Researcher: The target is ribosome-binding factor A from Succinivibrionaceae: MPAKKSYGRNERVAAAVRRELADVLQNELKDPRVKNATITEVDVSPDLRNARVYISFLTDDEEEIKSAMTGLKSAKGFLRSQLAARLNLRYMPQLDLRYDSLVTESMKIDALIRKGLHKD

The starting binder is a nanobody: EVQLLESGGGEVQPGGSLRLSCAASGFTSDETDDSWYRQAPGKQREWVSVIDSDGNTSYAESVKGRFTISRDNAKNTLYLQMSSLRAEDTAVYYCVRLQKDEDDDEGTWVQYWGQGTLVTVKP

Backbone model:
Amino acid sequence: MPAKKSYGRNERVAAAVRRELADVLQNELKDPRVKNATITEVDVSPDLRNARVYISFLTDDEEEIKSAMTGLKSAKGFLRSQLAARLNLRYMPQLDLRYDSLVTESMKIDALIRKGLHKD
Amino acid sequence: EVQLLESGGGEVQPGGSLRLSCAASGFTSDETDDSWYRQAPGKQREWVSVIDSDGNTSYAESVKGRFTISRDNAKNTLYLQMSSLRAEDTAVYYCVRLQKDEDDDEGTWVQYWGQGTLVTVKP
């Protein structure tokens, strides 16, 4: 009988954080600076002390991105409290909120491809 | 050991006011996020308000303008001032503290719940 693939506790916590934080960002966070925030990845350390959350926005405007990240960081306590309660975690990892530039780079690459098709 | 004890619940008429208190004991740090949650019979638990470790406050839309959260660190007490109460505010109200682990600067936060206090808004 082949060994069943198992997920570590940090991977299960990461999936739960991704799910619940997405809901909080969509439905509970009312900071006008934070618009269209999308969680692209959540990594939880094996010791469960750190949750790194990668976030993108539907914009390539650097000032809007900076403003949105500032709003998210000022709301870190709110986000931390919501997650701890929703997940019933006795011990809540520290949230490390990071901007994920991959979506913005994809938009820039798409624009360059369109220009190339136009010029070619 | 941290304990959270809510008080101040009771019966009140629509439009009335109540002030809930949450006495915290056994804590060793000022780095806390303190929240109120409520749960009406047969409904899911609902976030009401938070005051975070930096003093920033936030409110659920349903209570904004009517409820005020505050914290007195010298007395280690969290408050919820409720005014313009409505029937839909009837619930058990819970005090919740998320306290930064003193021994861990990269740190986890430890969650504590009180036992709850009942608020009933009756005509």

How does it sit?

Modeller: All structures and outcomes here come from comparing computed complexes, not from measurement. Numbering is sequential along each chain, with no antibody scheme.

The binder's W47, V50 and S58 gather around F78 on a target helix. Along that helix, binder D33 forms a salt bridge with target R80, and binder L98 rests against target R80 and A84. The nanobody's CDR3 loop also pairs with the backbone of target R90 and M92 and reaches target R49.

Researcher: Is N56Q+Q111I favourable or unfavourable for binding?

Modeller: Strongly unfavourable, by prediction. Binder N56 only grazes target S74, but the Q111 side chain hydrogen-bonds to the backbone of target A84, A85 and L89. The variant has no reliable pose. Isoleucine cannot make those bonds, a likely cause, although this round doesn't separate the mutations.

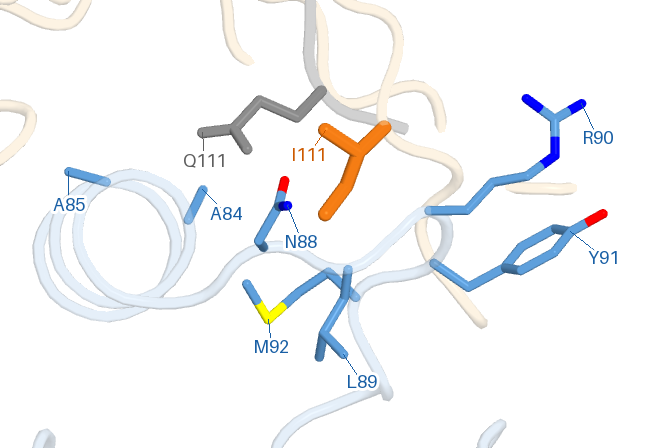
Q111I beside target A84, A85, L89 and R90, with the old side chain gray, the new one orange and target residues blue. Each close-up shows one of several predicted models, with close polar atoms joined by dashes; the text goes by what most predictions agree on, which may be fewer bonds.

Researcher: Predict the consequence of V50M+E106G for target engagement.

Modeller: Probably stronger engagement, and this becomes the parent, the design later mutations build on. Binder V50 touches target F78, while the longer methionine also reaches G77, which binder D52 stops touching. Position 106 skims target R49 and Q94 either way. Better nonpolar coverage of the helix may help, but either mutation could be responsible.

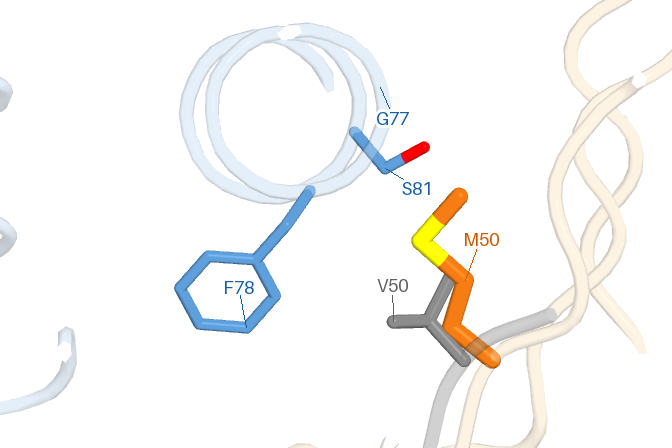
V50M with target G77, F78 and S81.

Researcher: Is complex formation favoured or disfavoured by Y112Q?

Modeller: Neither; it looks unaffected in the model, so the parent keeps Y112. Packing against target R90 gives way to a hydrogen bond with it, plausibly an even trade.

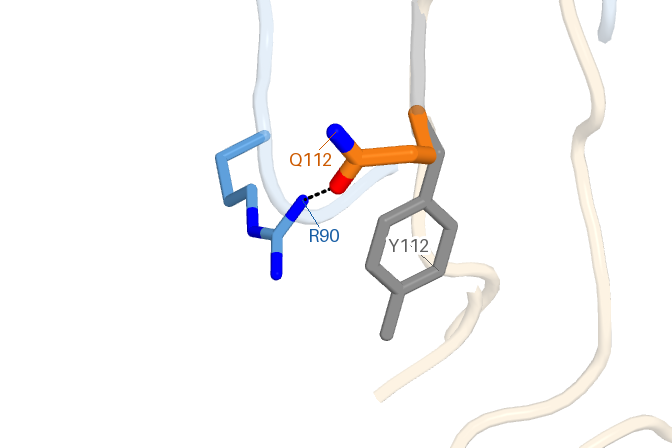
Y112Q beside target R90.

Researcher: Does L98V lose or gain affinity relative to the parent?

Modeller: It loses a great deal of predicted affinity. Leucine lies against target R80 and A84, whereas the valine variant cannot be placed with confidence. The shorter side chain may fail to reach the helix.

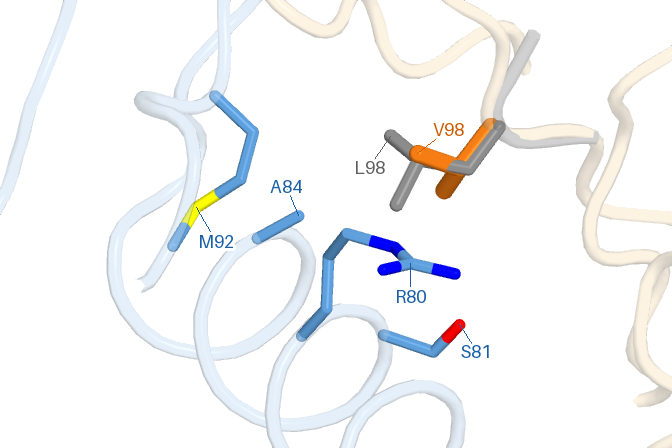
L98V laid onto the parent's pose, with target R80, S81, A84 and M92.

Researcher: In terms of binding, is V110L an improvement or a regression?

Modeller: A predicted regression. Valine contacts target R90 and Y91, but leucine keeps only Y91. Valine's branching near the backbone may better suit this extended stretch of CDR3.

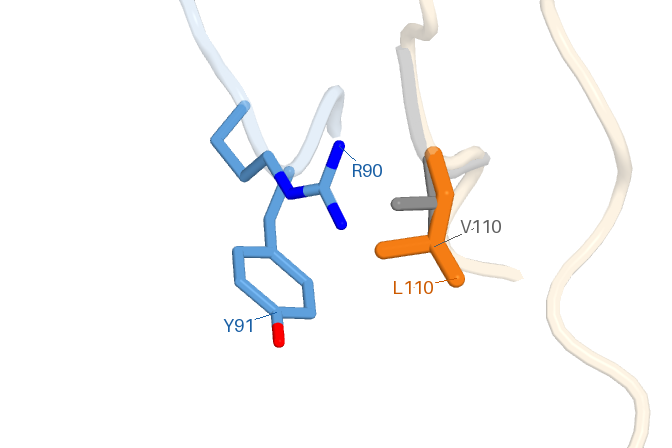
V110L against target R90 and Y91.

Researcher: State whether G107N+W109Y is favourable or unfavourable for binding.

Modeller: Very unfavourable, as modelled. Like the tryptophan, binder Y109 lies against target R80 and pairs with the M92 backbone, and it adds a hydrogen bond to R80. Position 107 goes from brushing target Q94 to a backbone bond with it, while binder Y112 loses target R90. These contacts don't explain so large a drop, and neither mutation can be singled out.

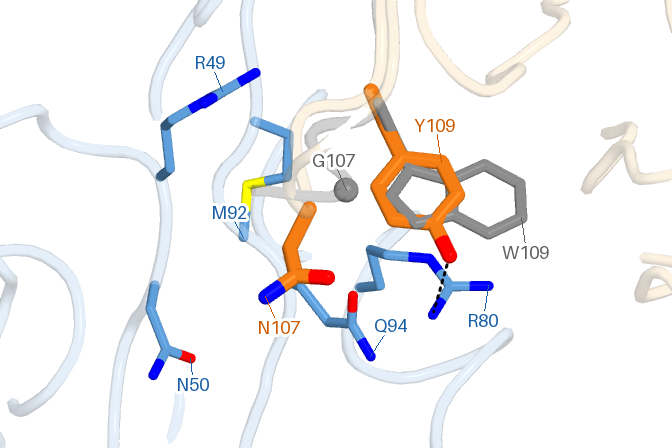
G107N+W109Y with target R49, R80, M92 and Q94.

Researcher: What should D104E do to target engagement?

Modeller: It is expected to weaken it. Glutamate still touches target R49 but loses aspartate's salt bridge, and binder V110 and Y112 come off target R90. The charge is unchanged, so the extra length may shift the loop.

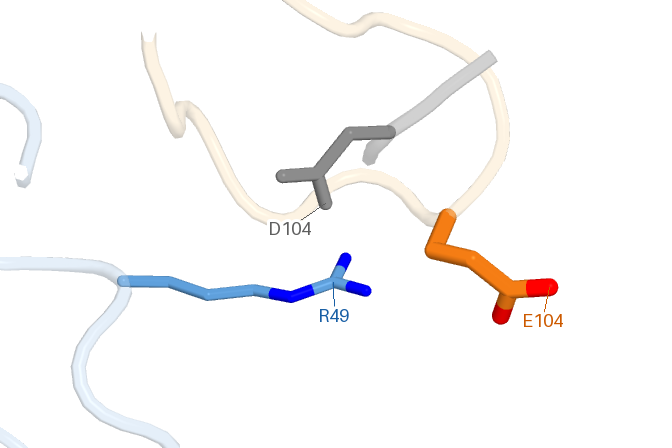
D104E beside target R49.

Researcher: Does T57I favour or disfavour complex formation?

Modeller: It favours it in the prediction, and I57 joins the parent. Neither side chain touches the target steadily, so the effect looks indirect, perhaps through the shape of CDR2. Binder D52 regains target G77, binder N56 hydrogen-bonds to the target's S74 backbone, and binder D33 bonds to target S81. Binder D104, however, lets go of target R49.

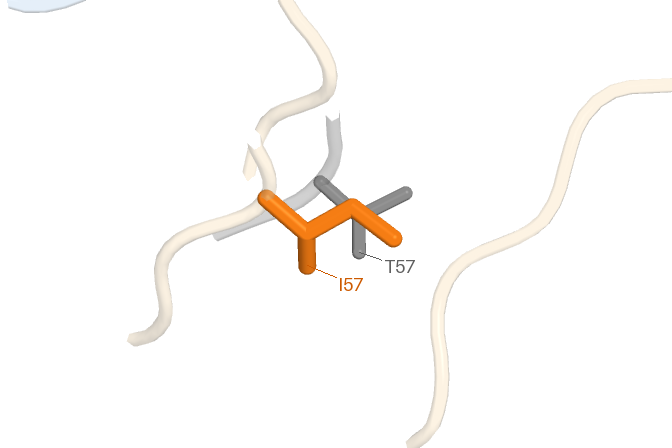
T57I, with no target residue near enough to draw.

Researcher: Does the S35Q variant gain or lose affinity?

Modeller: It is predicted to lose heavily. Serine makes only glancing contact with target S81, and with glutamine no dependable pose emerges. There may be too little room beside the helix.

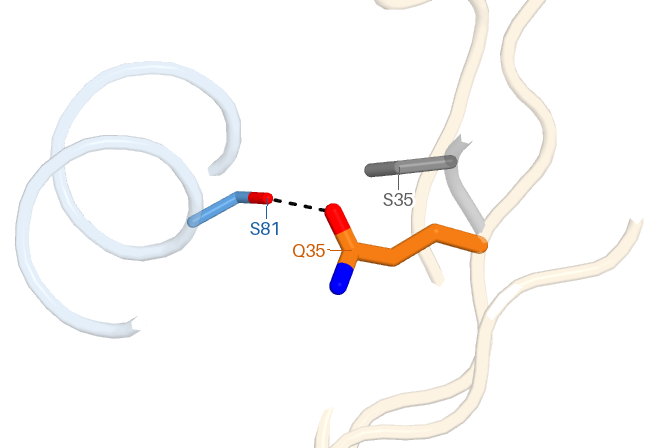
S35Q next to target S81.

Researcher: Is Y112T an improvement or a regression over the parent?

Modeller: Neither; computed binding is on par, and Y112 stays. Threonine hardly reaches target R90, where tyrosine rests, and binder D105 loses a salt bridge to target R49. Together with Y112Q, this suggests that the ring contributes little.

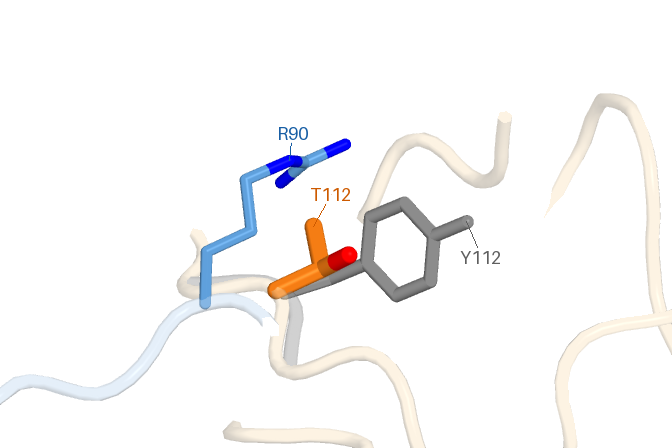
Y112T beside target R90.

Researcher: Is G106W favourable or unfavourable for binding?

Modeller: Markedly unfavourable in the model. Glycine has no steady contact, while tryptophan lies against target R49 and N50. The R49 salt bridge passes from binder D105 to D104, and binder T108 moves from target R49 to Y91. The bulk may force a poorer loop shape despite the added contacts.

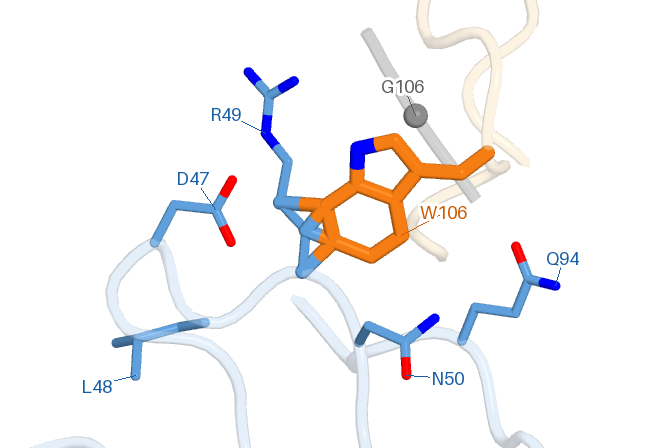
G106W with target R49, N50 and Q94.

Researcher: Predict how L98R affects engagement.

Modeller: Probably far weaker engagement. In this parent, leucine nestles against target R80, A84 and M92; the arginine variant finds no convincing pose. A long, positively charged side chain probably fits badly there, especially beside R80.

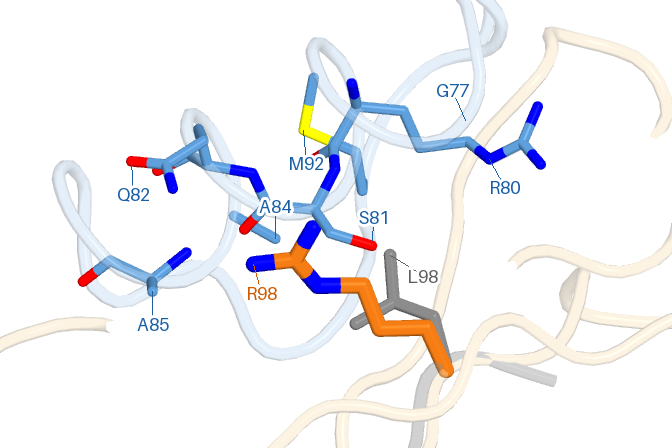
L98R laid onto the parent's pose, among target R80, S81, A84 and M92.

Researcher: Is complex formation favoured or disfavoured by S58Y?

Modeller: Favoured, by prediction, so Y58 is carried forward. The parent's serine now scarcely meets target F78, whereas tyrosine packs against it, and binder D104 regains its salt bridge with target R49. Contact between the aromatic rings plausibly explains the gain.

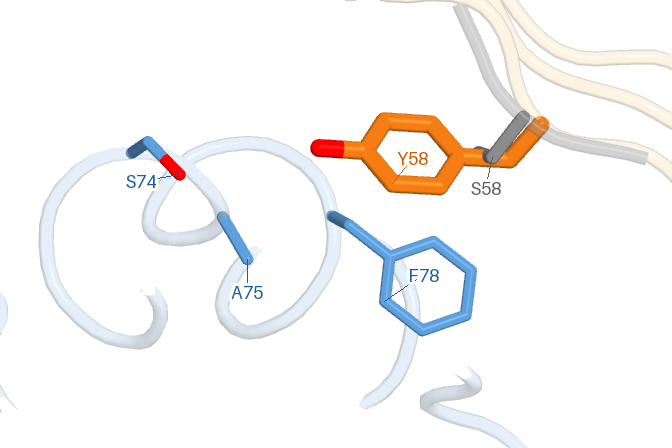
S58Y with target S74, A75 and F78.

Researcher: Does Y58V lose or gain affinity against that parent?

Modeller: It loses modelled affinity. Valine still touches target F78, but binder M50 and L98 lose target S81, and binder S53 loses its hydrogen bond to target R80. The broader ring may seat the whole helix better.

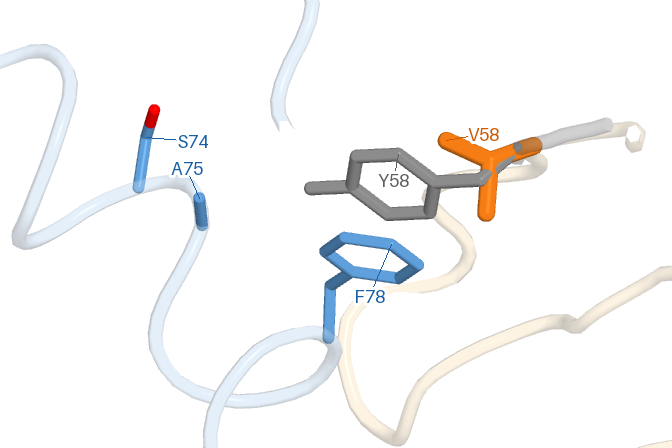
Y58V with target S74, A75 and F78.

Researcher: For binding, is L98E an improvement or a regression?

Modeller: A large predicted regression. Leucine contacts target R80, S81, A84 and M92, and glutamate leaves the pose uncertain. Although it could pair with R80, burying its charge probably costs too much. With valine and arginine also failing, both size and nonpolar character seem to matter.

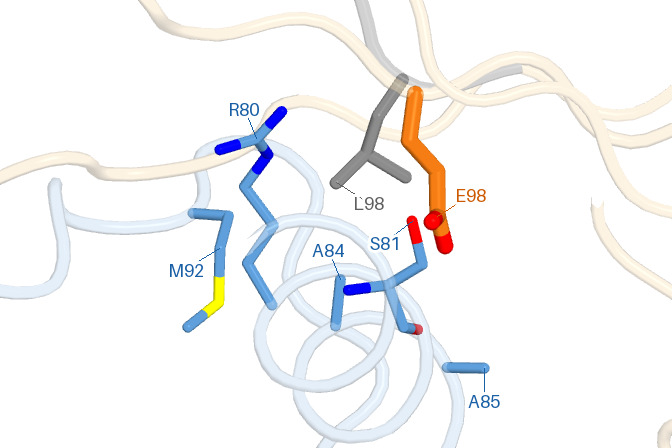
L98E laid onto the parent's pose, near target R80, S81, A84 and M92.

Researcher: Which design ranks highest overall?

Modeller: The one carrying V50M+T57I+S58Y+E106G, which has a confidently modelled interface and far better predicted binding than the start: EVQLLESGGGEVQPGGSLRLSCAASGFTSDETDDSWYRQAPGKQREWVSMIDSDGNIYYAESVKGRFTISRDNAKNTLYLQMSSLRAEDTAVYYCVRLQKDEDDDGGTWVQYWGQGTLVTVKP

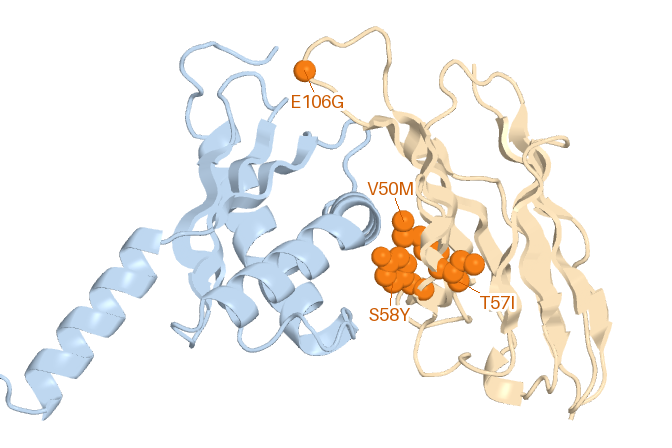
The final complex, with the target pale blue, the binder pale orange and side chains that differ from the start as orange spheres.

Researcher: What does this target want from a binder?

Modeller: The predictions favour nonpolar coverage of its helix. Around target F78, that means binder W47, an aromatic ring at 58 and possibly methionine at 50, with isoleucine at 57 helping indirectly. Near target R80 and A84, it means leucine at binder 98, while binder D33 supplies a salt bridge to R80.

Along the target's loop from L89 to M92, they favour backbone pairing with CDR3, with valine at binder 110. Binder W109 and Q111 look worth keeping, though each is changed only alongside another mutation. Near target R49, aspartate suits binder 104 better than glutamate. Binder 112 is permissive, accepting glutamine or threonine.

In the binder, the predictions argue against a charged or shorter side chain at 98, glutamine in place of the small serine at 35, and a bulky ring at 106.